# A nanobody against a DUF4429 domain-containing protein from Nocardiaceae

Target sequence: MAERVYLEYRLDENVIFVLDHRTVEVFDAAVRIASGGRCRWHVDQLGVDAKPTRDGTKVVLGLRTSDGSIGYSGDRMKFTVTDEQLPHLLAFFDRAKAARALNR

Starting nanobody, numbered sequentially along the chain: QVQLVESGGGLVQAGGSLRLSCAASGSIASIEFMGWYRQAPGKQRELVAAILKYGFIFYADSVKGRFTLSRDNAKNTVYLQMNSLKPEDTAVYYCNVADSTSYWGQGTQVTVSS

This is the structural model for those sequences.
């Protein structure tokens, strides 16, 4: 019987990341578009990239291509995070990546 | 309290290699993140490489294929093997270890001469 995984990480007052079993969902209350500031990916398909900027580290989420980059199709979300936030956000995605192995 | 001891920096010619180490000691709960940041003069600090609790490893694109991160769990030590060094790798390298709290090393200078 497979263990149900649930984890939340609140980045700030607007943004919360949720891992529920094998789905990552991200809510951003500051986004004012038709999607309602919400994107969802299966852990098998989620790609994560991080790049330094003048204001912090830009983290990009989207569909992972075969070469490991983030594809242009599908939903994408971007966040700038501080050096104090980055380890914890990466730890959240590390747990999400570990959930891939639960179906092997 | 957690203390981090960094070593292995120095001056090296372009194309050379260096190995950085960071040993964590003290009251450490469950480590979620062990990694290296770097900051060059006039540049923003950037994540270079990190190893996470469940064994996944992250590398910045600028170092991928040249730098290798490894961990010795028995010693709570992380190593950064830096090969094919370039002048643009010149920076202060900071060890970062996180459980529920984030801990930073004092930094070690790496200088790559052309």
């Amino acid at each position: 019987m497979a263990e149900r995984v649930y984890l939340e990480y609140r980045l700030d007052e607007n943004v919360i990341f949720v891992l529920d079993h094998r789905t990552v969902e991200v809510f951003d209350a500051a986004v004012r578009i038709a999607s309602g500031g919400r994107c969802r990916w299966h852990v098998d398909q989620l790609g994560v990239d991080a790049k330094p900027t003048r204001d912090g580290t830009k983290v990009v989420l989207g569909l992972r291509t075969s070469d490991g980059s983030i594809g242009y199709s599908g939903d994408r979300m971007k966040f700038t995070v501080t050096d104090e936030q980055l380890p914890h956000l990466l730890a959240f995605f590390d747990r999400a990546k570990a959930a891939r192995a639960l179906n092997r | 309290q957690v203390q981090l001891v960094e070593s292995g920096g120095g001056l090296v010619q372009a194309g050379g290699s260096l190995r950085l180490s960071c040993a964590a000691s003290g009251s450490i709960a469950s480590i979620e993140f062990m990694g290296w940041y770097r900051q060059a003069p006039g540049k923003q600090r950037e994540l270079v490489a990190a190893i996470l609790k469940y064994g996944f490893i992250f590398y910045a694109d600028s170092v991928k294929g040249r730098f290798t991160l490894s961990r010795d769990n028995a010693k709570n030590t992380v190593y950064l093997q830096m090969n094919s060094l370039k002048p643009e790798d010149t920076a202060v390298y900071y060890c970062n270890v996180a459980d529920s709290t984030s801990y930073w090393g004092q930094g070690t200078q790496v200088t790559v001469s052309s």

All structures here were computed, and each effect on binding is a judgment of the modelled interface, with nothing measured.

## Trial 1: Phe56Leu and Tyr59Ile

With Phe56Leu and Tyr59Ile, both in the binder's CDR2, predicted affinity increased, and this design replaced the starting one as the reference. Phe56 had packed against Asp94 and Lys97 on a target helix. Leucine kept both contacts, reached the target's Phe93 and formed a backbone hydrogen bond to Asp94, so its smaller, branched side chain may have let the loop sit closer. Position 59 had no lasting target contact before or after, but neither change was tested alone.

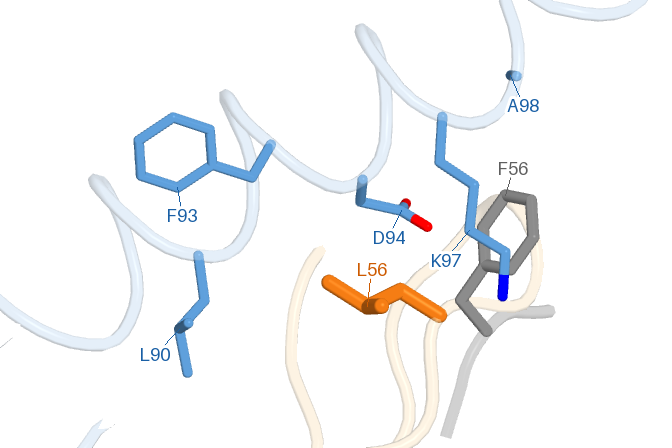
Phe56Leu near the target's Phe93, Asp94 and Lys97, with the old side chain gray, the new one orange and target residues blue. These views use one predicted model apiece and draw its polar contacts as dashes; the text goes by what most predictions agree on, which may be fewer bonds.

## Trial 2: Phe33Leu

Phe33Leu, in CDR1, lowered computed binding and was not kept. Leucine lay against the target's Pro87 and Leu90, as phenylalanine had, but the neighboring binder residue Glu32 lost touch with the target's Ala91. A broad aromatic ring probably covered this nonpolar patch better.

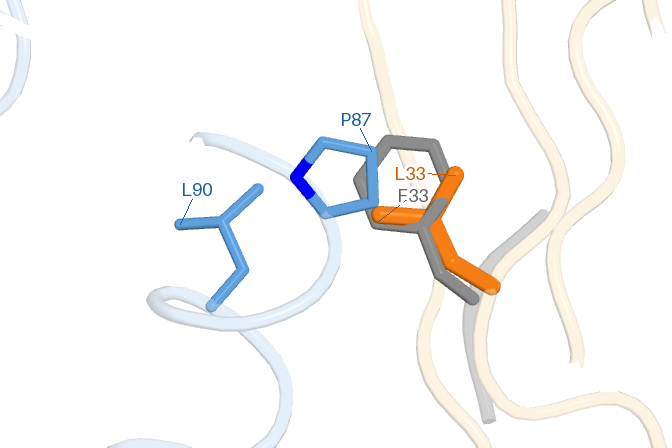
Phe33Leu beside the target's Pro87 and Leu90.

## Trial 3: Phe33Leu and Asn96Tyr

When Phe33Leu was combined with Asn96Tyr in CDR3, predicted affinity fell sharply, and the reference stood. The binder's Asn96 had only grazed the target's Pro87, and the variant could not be placed reliably on the target. Since Phe33Leu alone had cost less, the bulky tyrosine probably added to the harm, perhaps by crowding that proline.

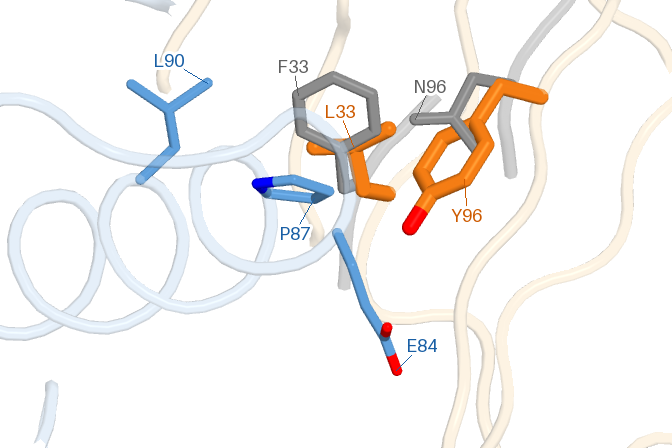
Phe33Leu and Asn96Tyr with the target's Glu84, Pro87 and Leu90.

## Trial 4: Leu52Arg

The predicted effect of Leu52Arg, in CDR2, was strongly negative, and the change was dropped. Leucine had rested on the target's Leu90, Ala91 and Asp94, whereas arginine gave no dependable binding arrangement. Despite the nearby aspartate, a long, charged side chain seemed ill suited to this largely nonpolar spot.

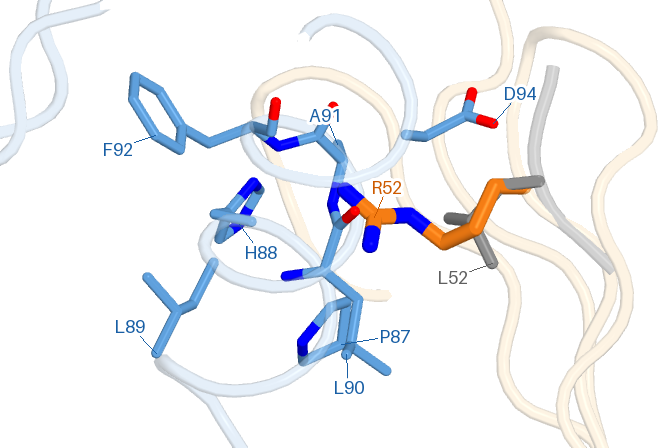
Leu52Arg laid onto the reference pose, near the target's Leu90, Ala91 and Asp94.

## Trial 5: Tyr54Arg

Tyr54Arg, in CDR2, was expected to reduce affinity greatly and was rejected. Tyrosine had packed against the target's Asp94, Arg95 and Ala98 while its backbone hydrogen-bonded to Asp94. With arginine, the complex became uncertain. Losing the flat ring and bringing a positive charge near Arg95 could both have contributed.

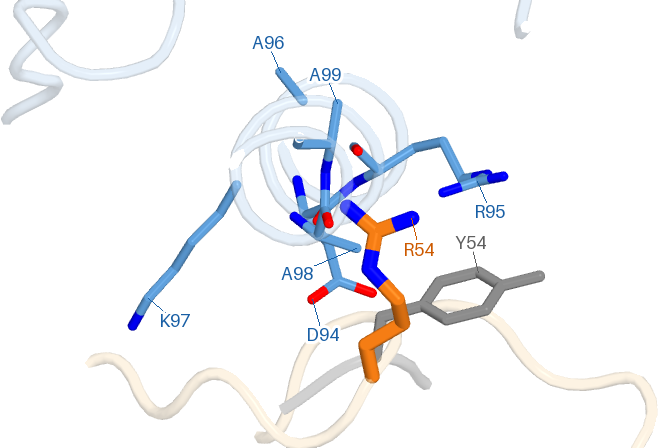
Tyr54Arg laid onto the reference pose, near the target's Asp94, Arg95 and Ala98.

## Trial 6: Asp99Arg

Computed binding went up with Asp99Arg, in CDR3, and the variant became the reference. Both side chains merely brushed the target's His88, so local contacts did not explain the gain. Farther away, the binder's Phe58 gained packing against the target's Val48, Asp49 and Leu90, suggesting a small shift in how the nanobody sat.

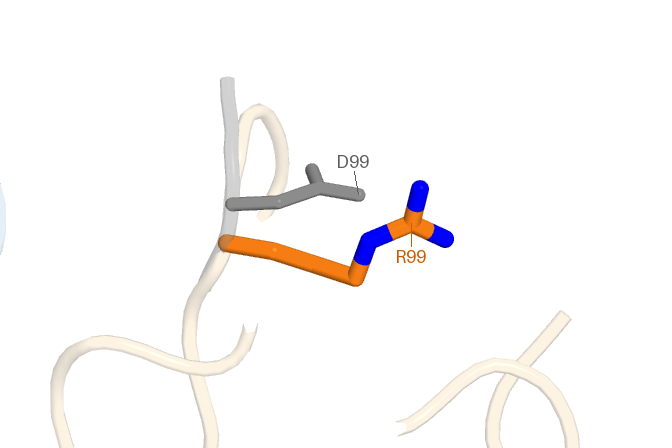
Asp99Arg, with no target residue close enough to be drawn.

## Trial 7: Leu52Val and Leu56Asp

The CDR2 pair Leu52Val and Leu56Asp sent computed binding far down and was discarded. In the reference, Leu52 touched the target's Leu90 and Asp94, while Leu56 touched Phe93, Asp94 and Lys97. The variant had no trustworthy pose. Valine may have been too short, and the new aspartate may have repelled Asp94, but their effects could not be separated.

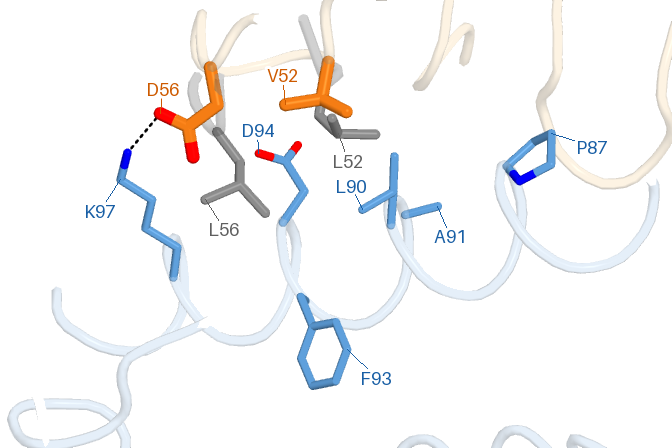
Leu52Val and Leu56Asp with the target's Leu90, Phe93, Asp94 and Lys97.

## Trial 8: Tyr54Gln and Phe58Arg

Together, Tyr54Gln and Phe58Arg in CDR2 had a large negative predicted effect, leaving the reference unchanged. They removed one ring from the target's Asp94, Arg95 and Ala98 and another from its Val48, Asp49, Ala50 and Leu90. No convincing complex emerged. Either polar replacement could have been responsible, since both gave up a broad packing surface.

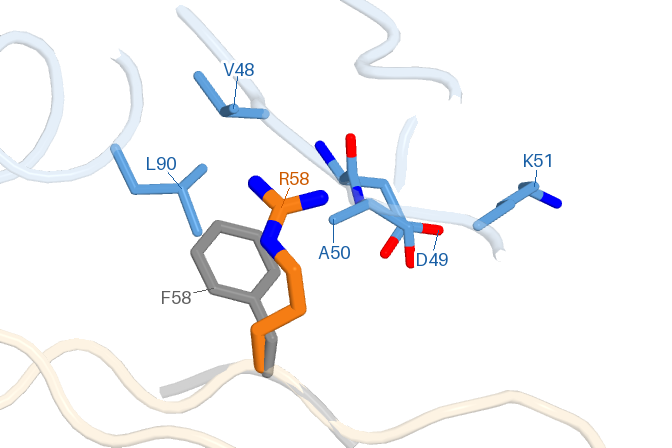
Phe58Arg laid onto the reference pose, near the target's Val48, Asp49, Ala50 and Leu90.

## Trial 9: Leu52Phe

Predicted affinity decreased steeply with Leu52Phe, which was not adopted. The ring added the target's Pro87 and Ala91 to leucine's contacts with Leu90 and Asp94. However, the binder's Leu56 came away from the target's Phe93 and Lys97, and its Phe58 from Val48. The larger side chain apparently made its extra contacts by displacing the rest of CDR2.

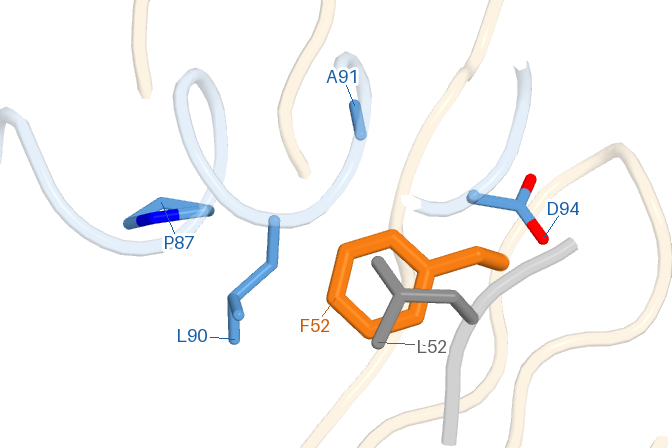
Leu52Phe against the target's Pro87, Leu90, Ala91 and Asp94.

## Trial 10: Lys53Ala

Lys53Ala, in CDR2, was expected to reduce affinity and was set aside. The backbone hydrogen bond to the target's Asp94 survived, and the binder's Glu32 and Arg99 gained hydrogen bonds to the target's His88. Yet the binder's Leu56 again lost Phe93 and Lys97, and Phe58 lost Val48. Lysine may have helped position the loop or complemented the charge of Asp94 from a distance.

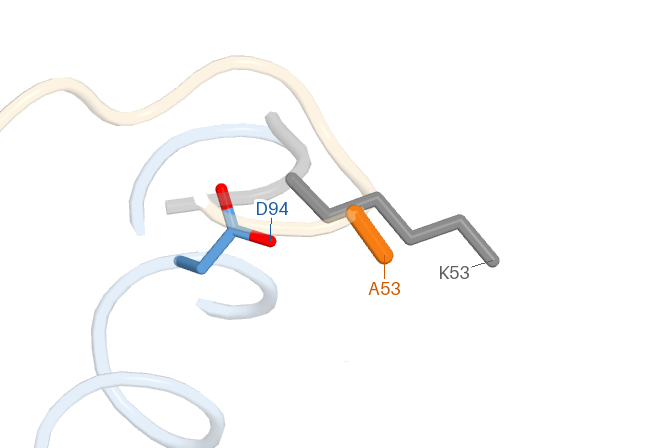
Lys53Ala beside the target's Asp94.

## Trial 11: Leu52Phe and Gly55Asp

Pairing Leu52Phe with Gly55Asp in CDR2 cut predicted affinity severely, so the reference stayed. Gly55 had hydrogen-bonded to the target's Asp94 through its backbone, and the variant could not be positioned with confidence. An aspartate there would put like charges together, although Leu52Phe alone had already caused a large loss.

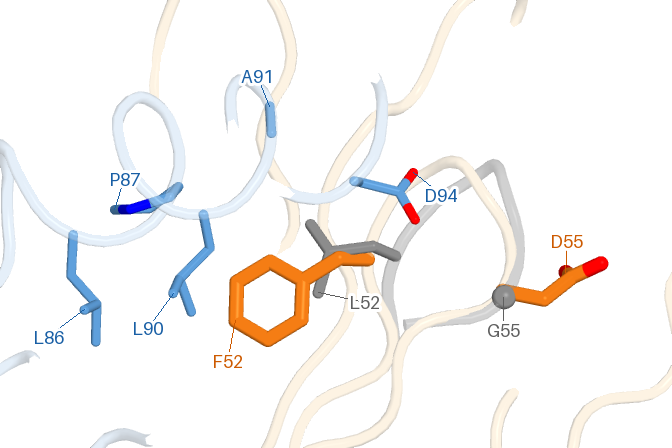
Leu52Phe and Gly55Asp laid onto the reference pose, near the target's Leu90, Ala91 and Asp94.

## Trial 12: Gly55Thr

With Gly55Thr, computed binding went down markedly, and glycine was retained. Threonine preserved the backbone bond to the target's Asp94, and the binder's Tyr37 gained contact with the target's Leu86, but Phe58 lost its packing on Val48, Asp49 and Leu90. Glycine allows backbone angles that strain other residues, so a side chain here may have distorted the loop.

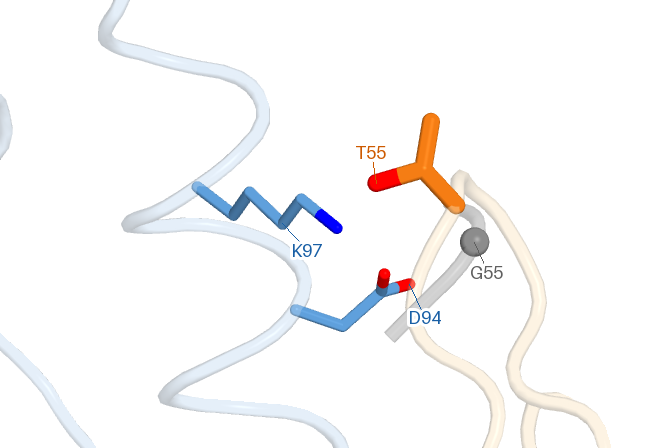
Gly55Thr near the target's Asp94 and Lys97.

## Trial 13: Leu56Tyr

The predicted effect of Leu56Tyr was heavily negative, and it was not carried forward. Tyrosine kept its packing and backbone bond with the target's Asp94 but lost Phe93 and Lys97. The binder's Phe58 also left Val48, Asp49 and Leu90, and a new backbone bond from Arg99 to the target's His88 did not compensate. As the first trial had hinted, a ring seemed to fit position 56 less well than leucine.

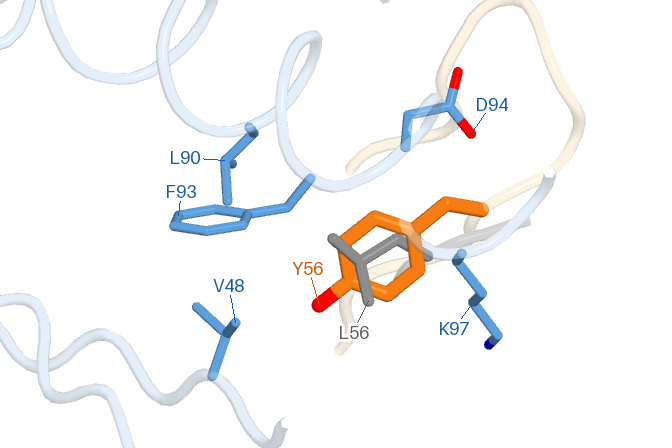
Leu56Tyr with the target's Phe93, Asp94 and Lys97.

## Trial 14: Phe58Val

Phe58Val was expected to enhance affinity and gave the new reference. Valine kept the contacts with the target's Ala50 and Leu90 while giving up Val48 and Asp49, and the binder's Leu56 lost Lys97. Meanwhile, the framework residue Lys64 formed a salt bridge with the target's Asp49. The compact side chain probably preserved the useful nonpolar packing while letting the framework approach the target strand.

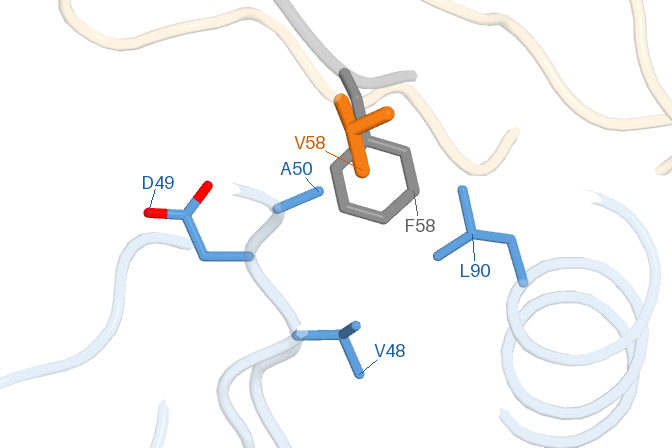
Phe58Val with the target's Val48, Asp49, Ala50 and Leu90.

## Trial 15: Leu52Phe

Tried on the new reference, Leu52Phe lowered computed binding drastically and was again rejected. Leucine had packed against the target's Leu90, Ala91 and Asp94, and this time phenylalanine left the binding arrangement unresolved. Shrinking residue 58 had apparently made no room for a ring at 52.

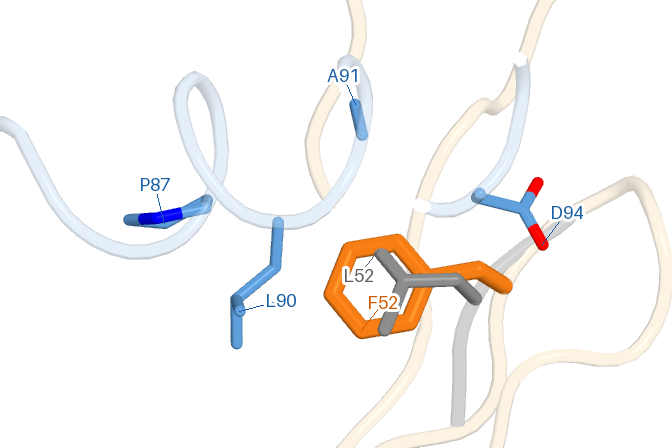
Leu52Phe near the target's Pro87, Leu90, Ala91 and Asp94.

## Trial 16: Leu56Met and Ser102Asn

With Leu56Met in CDR2 and Ser102Asn in CDR3, predicted affinity decreased greatly, and the reference held. Methionine kept Asp94 but lost leucine's contacts with the target's Leu90 and Phe93. Ser102 had scarcely reached the target's Pro87, whereas asparagine hydrogen-bonded to its Glu84 and His88. The binder's Arg99 and Trp104 also gained hydrogen bonds there, but Val58 lost the target's Ala50 and the Lys64 salt bridge broke. The nanobody seemed to have tilted toward CDR3 at the expense of CDR2, though neither change could be blamed alone.

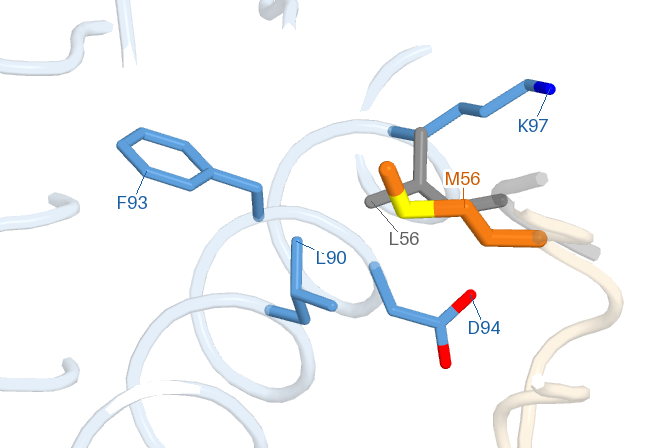
Leu56Met with the target's Leu90, Phe93, Asp94 and Lys97.

## The final design

The best design came from trial 14 and carried Phe56Leu, Phe58Val, Tyr59Ile and Asp99Arg. Its interface was confidently modelled, and its predicted affinity was far above that of the start.

Final sequence: QVQLVESGGGLVQAGGSLRLSCAASGSIASIEFMGWYRQAPGKQRELVAAILKYGLIVIADSVKGRFTLSRDNAKNTVYLQMNSLKPEDTAVYYCNVARSTSYWGQGTQVTVSS

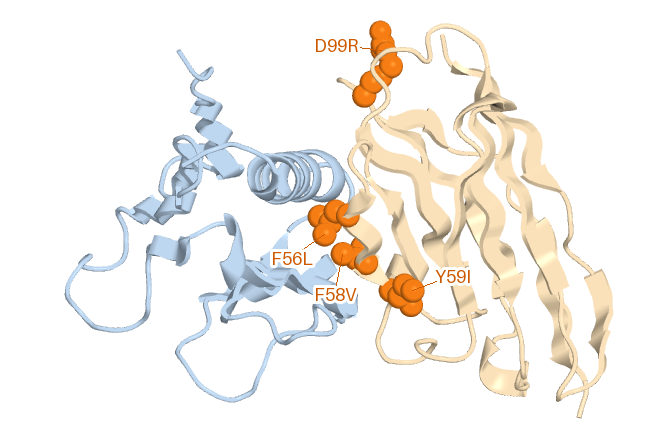
The whole final complex, with the target pale blue, the binder pale orange and side chains that differ from the start as orange spheres.

## What this target wants from a binder

The predictions favored a close fit of CDR2 to the target helix bearing Leu90, Phe93 and Asp94, with the backbone of binder residues 53 to 56 hydrogen-bonding to Asp94. Around that anchor they favored leucine at 52 and 56, lysine at 53, an aromatic tyrosine at 54, glycine at 55 and a small hydrophobic valine at 58. In CDR1, Phe33 was preferred over leucine for covering the target's Pro87 and Leu90, and in CDR3 arginine was preferred at 99 for unclear reasons. The framework added salt bridges from Arg45, Asp61 and Lys64 to the target's Asp83, Lys51 and Asp49, respectively, though these positions were never varied.

The predictions disfavored rings at 52 or 56, arginine at 52 or 54, and a side chain at 55. Acidic residues beside the target's Asp94 also fared poorly, but were tested only in pairs of changes. New hydrogen bonds near the target's Glu84 and His88 never made up for lost CDR2 packing.